Side-chain replacements in a minibinder against a PadR family regulator

The target is a PadR family transcriptional regulator from Mycobacteriales, or possibly one domain of it.

Target sequence: MAIPTTRMLVLAVVRILQPVHGYDVRRELLAWQAETWANVKPGSVYGALNTLQREGLIEVEGVGQDGARPERTTYRITTEGERQFGDMVREAVWSTERPKNPYLASVALMPHLPREEVVAALRARILKFEAELSQWRREEQRILEGSGNPAEGDPYHVADAVRLSADHIEADLNWSRKTLARIESGELDVWSGSHWNIGTVDAAGVPASGTARARQRAGGTARTREREV

Starting binder sequence: MSNSEFYSEFDDNAPPGETAAERRQRYKAAMKEFAKEQAAEVERLREAGDHEEADRLARERYFFFAFITFMMIMLKMFANQ

Co-folded model of the target and the binder:
Amino acid sequence: MAIPTTRMLVLAVVRILQPVHGYDVRRELLAWQAETWANVKPGSVYGALNTLQREGLIEVEGVGQDGARPERTTYRITTEGERQFGDMVREAVWSTERPKNPYLASVALMPHLPREEVVAALRARILKFEAELSQWRREEQRILEGSGNPAEGDPYHVADAVRLSADHIEADLNWSRKTLARIESGELDVWSGSHWNIGTVDAAGVPASGTARARQRAGGTARTREREV
Amino acid sequence: MSNSEFYSEFDDNAPPGETAAERRQRYKAAMKEFAKEQAAEVERLREAGDHEEADRLARERYFFFAFITFMMIMLKMFANQ
Repeated sequence: MAIPTTRMLVLAVVRILQPVHGYDVRRELLAWQAETWANVKPGSVYGALNTLQREGLIEVEGVGQDGARPERTTYRITTEGERQFGDMVREAVWSTERPKNPYLASVALMPHLPREEVVAALRARILKFEAELSQWRREEQRILEGSGNPAEGDPYHVADAVRLSADHIEADLNWSRKTLARIESGELDVWSGSHWNIGTVDAAGVPASGTARARQRAGGTARTREREV
Repeated sequence: MSNSEFYSEFDDNAPPGETAAERRQRYKAAMKEFAKEQAAEVERLREAGDHEEADRLARERYFFFAFITFMMIMLKMFANQ
């Protein structure tokens, strides 16, 4: 999911909170710490409101004295703003854009480190993700246990966003567990039989000299090394 | 009650020396009461036979509370590790 611009996030906030004062838009974004998870600078919110108004996407509610105090100006979305908000929502819901995953490069680079260091890193990753997954699954369950009546619980479909995040963590956790097991069993071995441009580091536990043949038992060829990398 | 009236009342009821954590809890409680008020308004409209307006209000209020709830959950899950 692409991070929306300040302009588009402010448009969304006005659409959802309307009728809404300009200072309440800024205050809500600050309270949600939007600058830490989105590209929102607190000093740009009033500028974004002015830009949206100039573009005809939002308007001052009513006429007369409400427009005399900018921080007290009440905004609502216009017909054109509603169209652009709808387009933004449609684009987001139809999106299949995948978030970037820098860890993919780390996987390709693992042979540079000693085997035992990679093992330790995977174990730490598993422990961290077990804890995080537990936190997200507890939150998912809390929402579901409180659903059914919006006045008495969270809107239930928010649990689906939480579940999506938990499912991503669980997939990473499952990959980490499988990869660690494959390294520990010797099915994945890029250290004792991989000499491409990476030094051979075998921290411990390799079977006798037959390890290279064990890696190649299904055919005894370099193709096994390619699958392990 | 409009969203503007809710926020104005919420500000006016701030206790002296309120911490950020106390404000977040008061906000959550105030939102729950606001939601109850809006749900009662939806039911009143349905009992009066104004089903189109009741459905419209229900959708708009659900969208509002879902957005606020989502943002509060994201803050909880990401800001205080």

All structures and effects on binding below are computed predictions, plausible estimates rather than measurements.

The first round applies E60A to the starting design, which serves as the template until a variant surpasses it. Glu60, in the binder's third helix, forms a salt bridge with target Arg15. The variant is predicted to underperform the template and is dropped. It cannot be placed reliably on the target, so the missing charge pair is only a likely explanation.

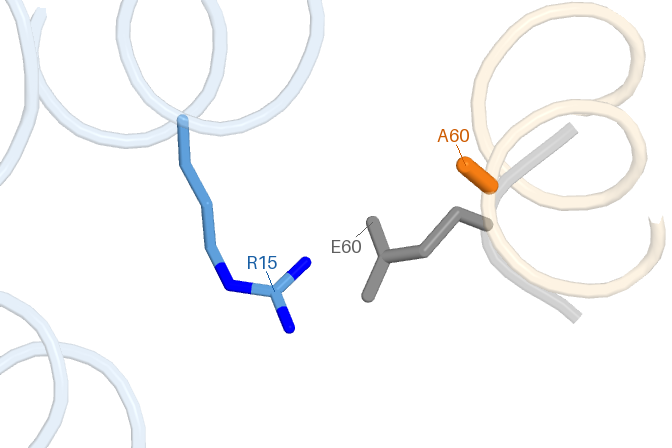
E60A beside target Arg15, with the old side chain in gray, the new one in orange and the target in blue. In every panel, a dashed line is a polar contact in that particular model; the text goes by what most predictions agree on, which may be fewer bonds.

Round two makes F65N in the same helix, where Phe65 only grazes target Pro155. Taken on its own, the replacement appears neutral for predicted binding, and Phe65 stays. Asn65 rests against Pro155, and binder Phe67 gains contact with target Val13. The phenyl ring probably contributes too little to be missed.

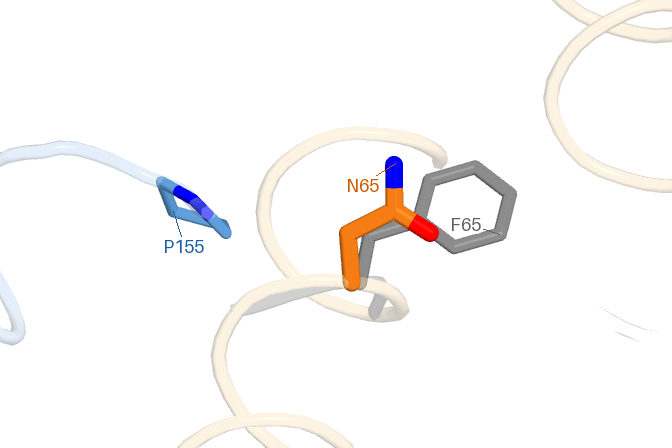
F65N beside target Pro155.

In round three, F63I replaces a third-helix ring lying against target Ile16 and Phe85. Predicted affinity is essentially unaltered, and the template stands. Ile63 retains Ile16 but not Phe85, while binder Thr69 loses target Pro155. A smaller hydrophobic group on Ile16 seems sufficient.

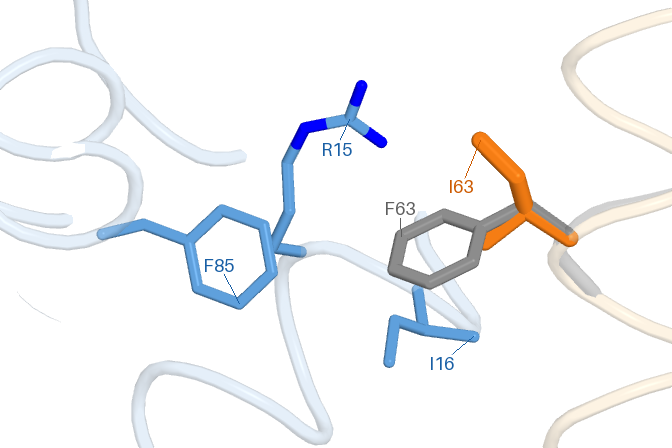
F63I with target Arg15, Ile16 and Phe85.

Round four introduces M74H at a third-helix methionine that contacts target Trp136. With this replacement, the complex is expected to form less readily, so Met74 remains. No dependable bound structure emerges, but a rigid ring may fit beside the tryptophan less well than a flexible, nonpolar chain.

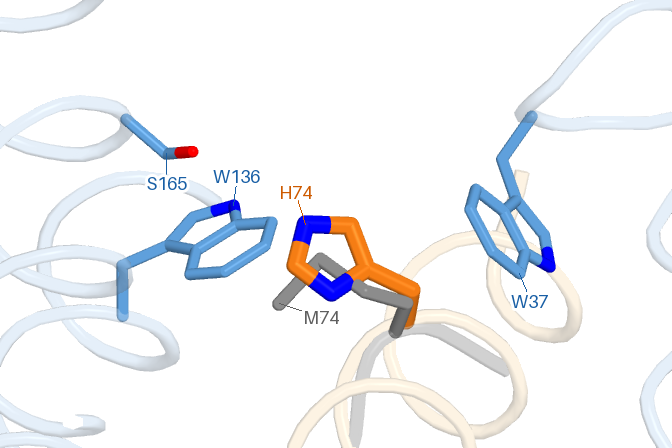
M74H among target Trp37, Trp136 and Ser165.

Round five tests I73F at the neighboring binder position, where isoleucine meets target Glu139 and Ile143. The variant falls below the template in the predictions and is set aside. Its contacts are uncertain, although phenylalanine may be too long for a space that suits a compact, branched side chain.

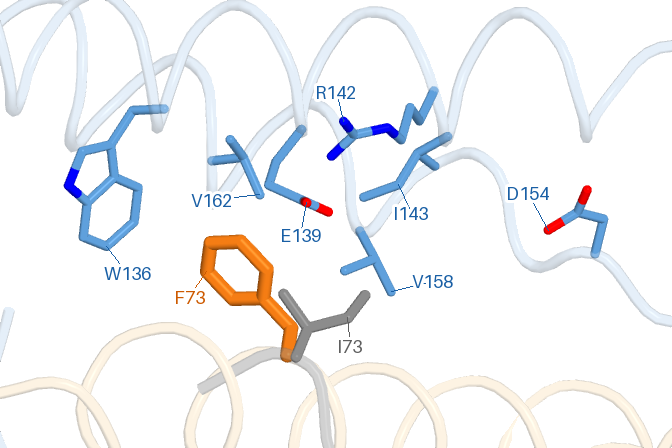
I73F with nearby target residues, including Glu139, Ile143 and Val158.

In round six, I68R changes a third-helix residue in slight contact with target Leu17, Glu28 and Trp32. By itself, it appears to disfavor modelled binding, and Ile68 is retained. The arginine cannot be located with confidence. Despite the nearby glutamate, a long, charged side chain is plausibly costly to accommodate beside leucine and tryptophan.

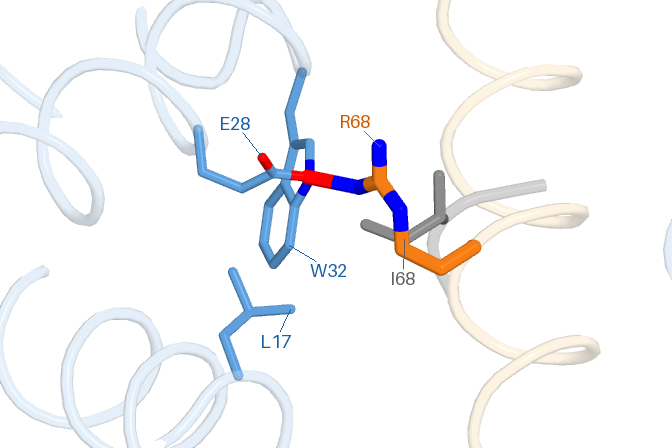
I68R with target Leu17, Glu28 and Trp32.

Round seven makes F70I, where the third helix presses a ring onto target Val158 and Ala161. Computed affinity is about the same, and the replacement is not adopted. Ile70 keeps both partners, binder Thr69 reaches Val158, and binder Met74 reaches target Ala161 and Val162, while binder Tyr27 loses its hydrogen bond to target Glu28. The neighbors may compensate for the smaller side chain.

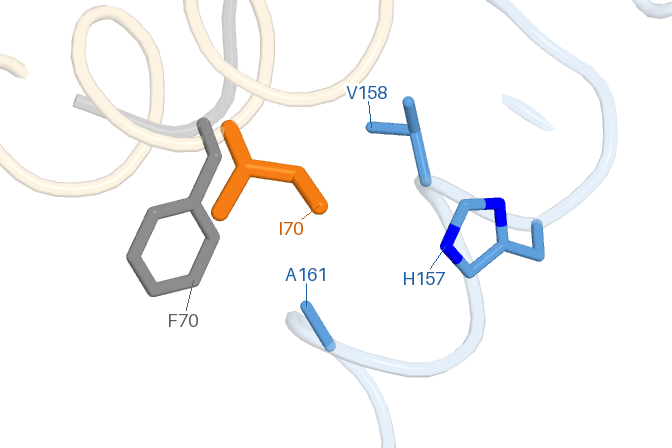
F70I with target His157, Val158 and Ala161.

Round eight brings M77R to the far end of the third helix, where methionine lies along target Gln135, Trp136 and Glu139. The complex is predicted to assemble less readily, and the template is kept. With no trustworthy arrangement to inspect, one can only infer that nonpolar contact with Trp136 matters more than a possible charge pair with Glu139.

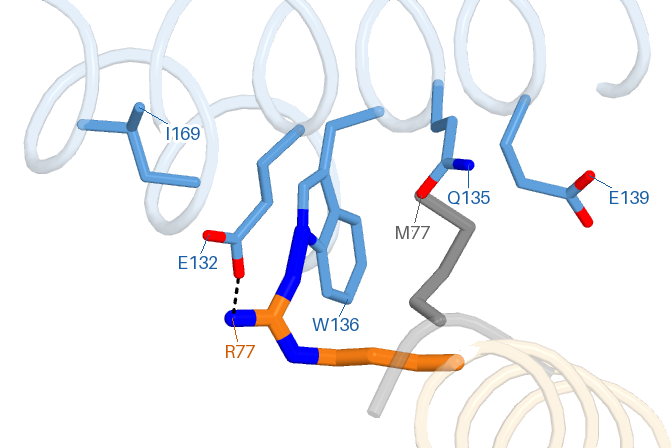
M77R with nearby target residues, including Gln135, Trp136 and Glu139.

In round nine, F64S removes a third-helix ring from target Leu17. The variant roughly matches the template in predicted binding and is not carried forward. Ser64 touches target Ile16 instead, and among other shifts, target Glu28 trades its hydrogen bond with binder Tyr27 for a salt bridge with binder Arg23. These adjustments may offset the loss of the ring.

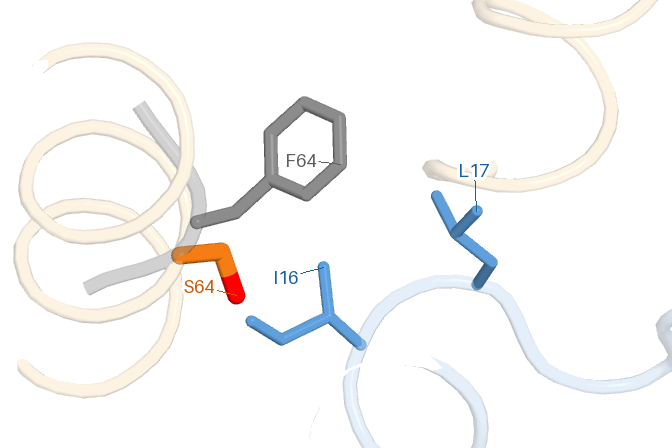
F64S beside target Ile16 and Leu17.

Round ten moves to the binder's second helix with R24Y, at an arginine that has no consistent target partner. Taken alone, the replacement appears to favor binding in the prediction, and the variant becomes the template. Tyr24 lies against target Arg142 and hydrogen bonds to both it and target Asp154. Exchanging a positive charge near Arg142 for a ring with a hydroxyl probably suits this mixed-charge patch. The first helix also shifts its contacts, with binder Tyr7 gaining a hydrogen bond to target Trp32 and binder Asn3 losing its bonds to the target backbone.

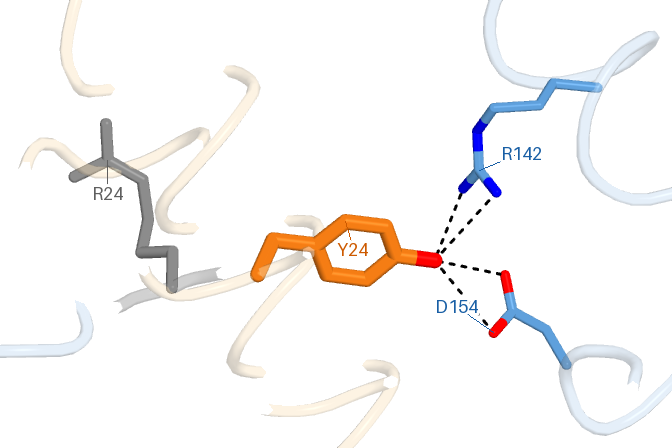
R24Y with target Arg142 and Asp154, the old binder superimposed on the new pose.

Round eleven applies M74F to the binder methionine that now touches both target Trp37 and Trp136. Predicted affinity is severely compromised, and Met74 again stays. The variant has no reliable placement. Since histidine and phenylalanine both fare poorly, polarity alone is an unlikely cause, and the space beside the tryptophans probably requires a slender, flexible chain.

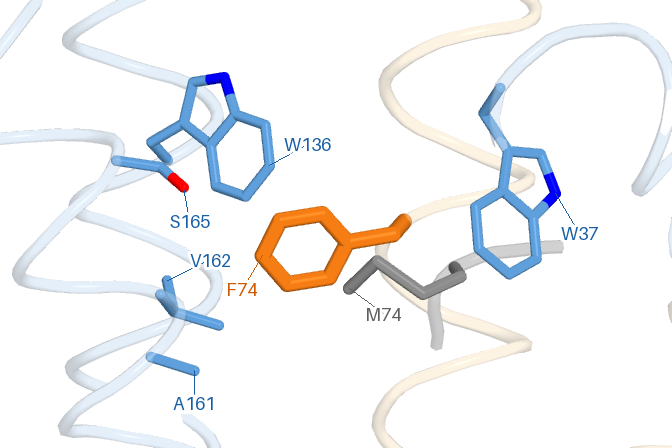
M74F with nearby target residues, including Trp37, Trp136 and Val162.

In round twelve, T69F enlarges a third-helix residue seated against the target loop at Asp154 and Pro155. The complex is expected to form far less readily, so the replacement is discarded. Its bound geometry is unresolved, but a bulky ring could plausibly hold the helix away from the loop.

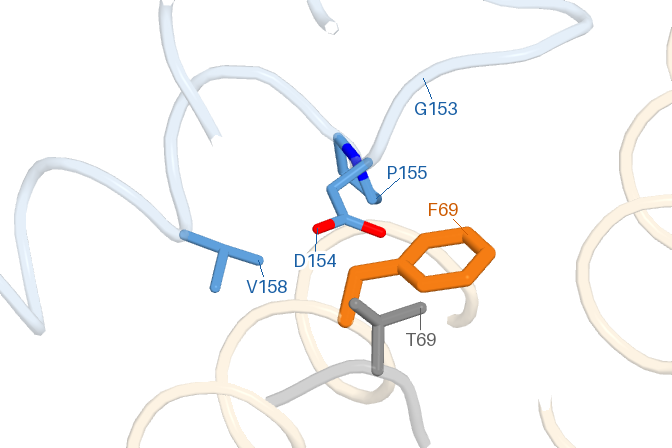
T69F superimposed on the earlier design's pose, with target Gly153, Asp154, Pro155 and Val158.

Round thirteen tests Y62S at a third-helix tyrosine that contacts target Pro155 and His157 and hydrogen bonds to the latter. The variant is computed to be about level with the template, which is retained. Ser62 has no lasting target contact. Elsewhere, binder Ile73 and Lys76 gain packing while binder Ala66 and Met74 lose some, so the tyrosine's interactions seem either modest or readily offset.

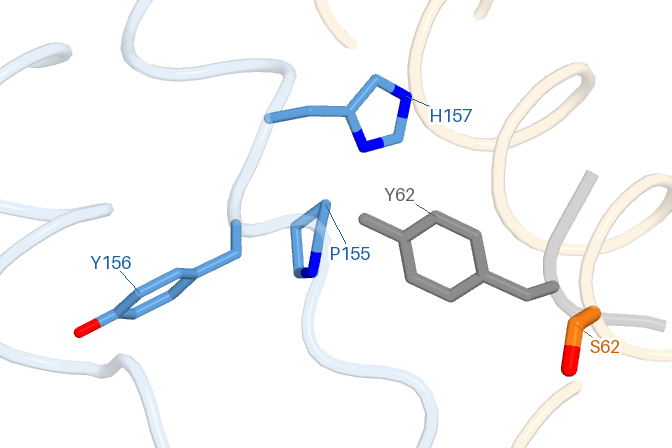
Y62S with target Pro155, Tyr156 and His157.

Round fourteen reverses a first-helix charge with D11R. Asp11 forms a salt bridge with target Arg27 but lies near the like charge of target Glu28. On its own, the reversal is predicted to favor binding, and it joins R24Y in the template. Arg11 pairs with Glu28 and lies against Arg27 despite their shared charge, while binder Lys28 gains a hydrogen bond to the backbone of target Glu152. With target Asp24 also close, this patch is acidic on balance and probably prefers a positive partner.

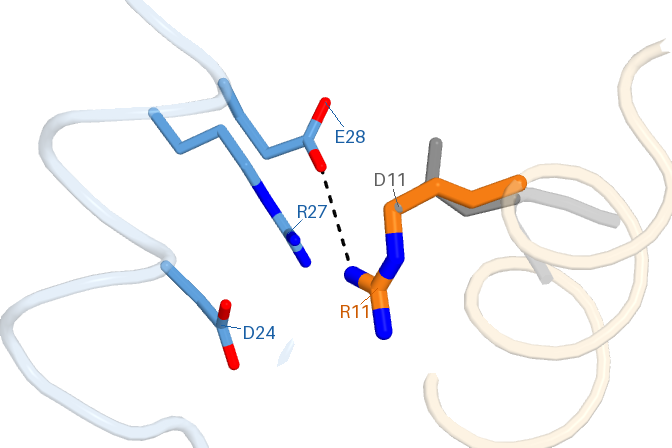
D11R with target Asp24, Arg27 and Glu28.

In round fifteen, F65W revisits binder Phe65, which now rests on target Pro155. Modelled affinity is improved, and the replacement enters the template. Trp65 spreads across target Asn149, Pro150, Asp154 and Pro155, while binder Lys32 and Ala35 reach target Ala151 and Pro150, respectively. Asparagine and phenylalanine touch only Pro155 and perform alike, which suggests that the gain comes from the indole's wider coverage of the loop.

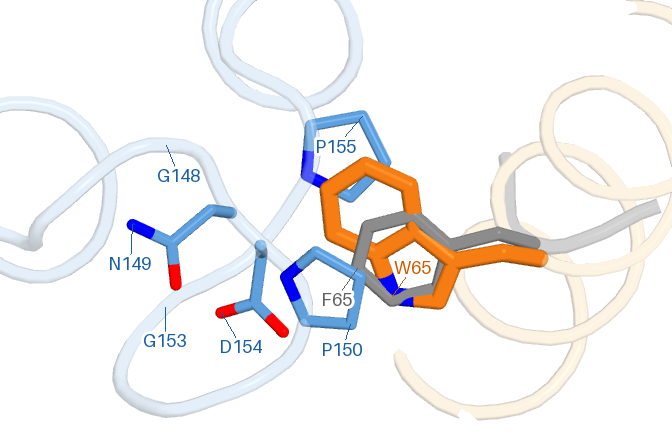
F65W with target loop residues, including Asn149, Pro150, Asp154 and Pro155.

Round sixteen makes K76D in the third helix, where lysine forms a salt bridge with target Glu139 close to the positive charge of target Arg142. After this replacement, the complex is predicted to form less readily, and Lys76 stays. Asp76 finds no steady partner, even in Arg142. The lysine's pairing with Glu139 presumably outweighs its repulsion from the arginine.

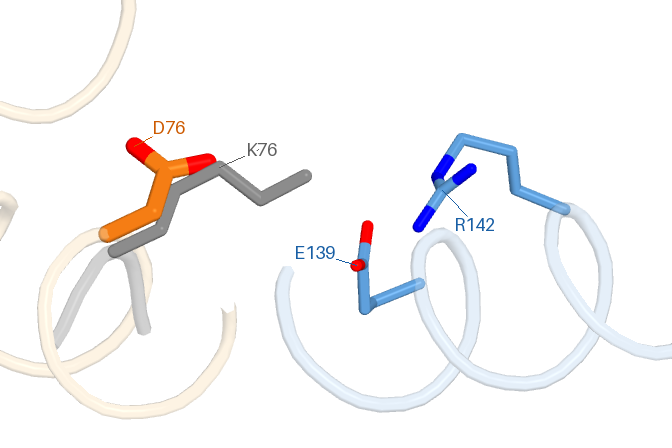
K76D beside target Glu139 and Arg142.

In round seventeen, F78K replaces a ring at the end of the third helix that contacts target Trp37 and Trp136. The variant is predicted to roughly equal the template and is not adopted. Lys78 hydrogen bonds to target Thr36, while binder Phe70 and Met74 lose contact with Trp37. The new polar interaction may make up for the lost packing.

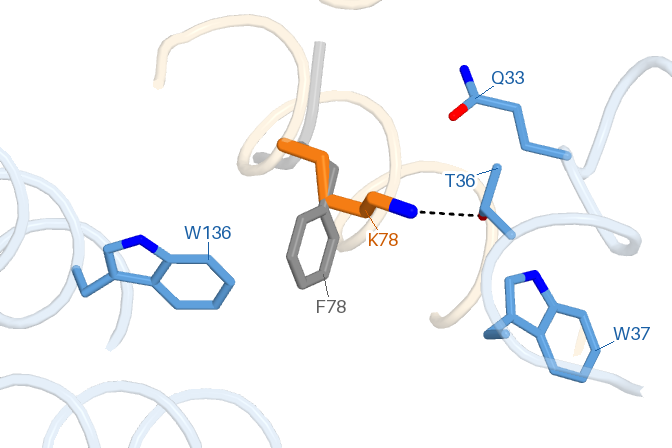
F78K with target Gln33, Thr36, Trp37 and Trp136.

Round eighteen introduces L75G, removing a third-helix side chain that lies against target Trp32 and Gln33. In isolation, it appears to favor computed binding, and it is carried forward. Gly75 forms a hydrogen bond with Trp32, backbone to backbone. Glycine usually destabilizes a helix, but here it may permit a closer approach. Binder Arg11 also switches its salt bridge from target Glu28 to Asp24, and binder Glu60 and Tyr7 lose their bonds to target Arg15 and Trp32, respectively, so the effect may not be purely local.

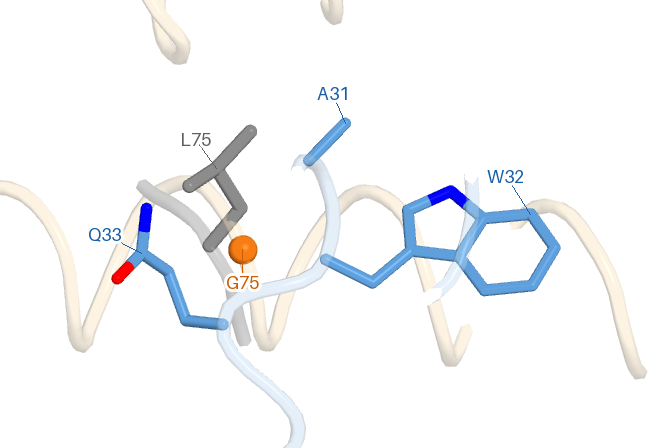
L75G with target Ala31, Trp32 and Gln33.

The best design of the series is D11R+R24Y+F65W+L75G. It ranks far above the starting design in predicted binding, and its interface is modelled with confidence.

Final binder sequence: MSNSEFYSEFRDNAPPGETAAERYQRYKAAMKEFAKEQAAEVERLREAGDHEEADRLARERYFFWAFITFMMIMGKMFANQ

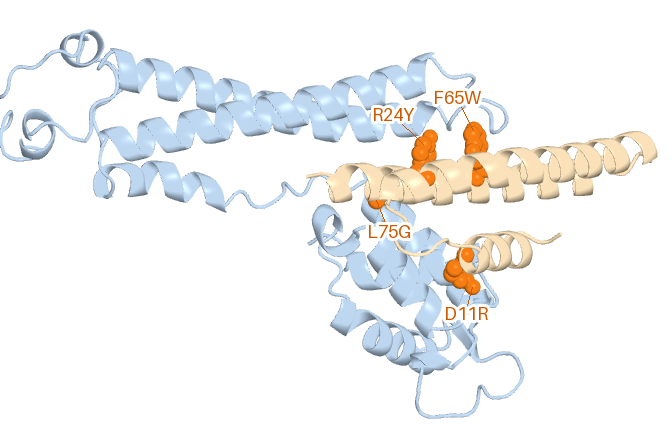
The whole final complex, with the target in pale blue, the binder in pale orange and the side chains that differ from the start as orange spheres.

The predictions favor a binder whose third helix presents a closely fitted, mostly nonpolar face. Binder Phe67, Ile68 and Met71 cover the region of target Ile16, Trp32 and Trp37, although only Ile68 is tested here. Flexible methionines are preferred at binder positions 74 and 77, beside the target's tryptophans, along with compact side chains at 69 and 73 and glycine at 75. Around this core, the favored residues are tryptophan at 65 across the target loop, tyrosine at 24 against target Arg142 and Asp154, and positive charges at 11 and 76 facing the target's acidic groups. Glutamate is preferred to alanine at 60, though its salt bridge is absent from the best design and may not be the reason.

Binder positions 62, 63, 64, 70 and 78 each tolerate the single non-aromatic replacement tried. The changes that the predictions disfavor are rings at 69, 73 or 74, arginine at 68 or 77, and a negative charge at 76, with phenylalanine at 69 or 74 the most costly.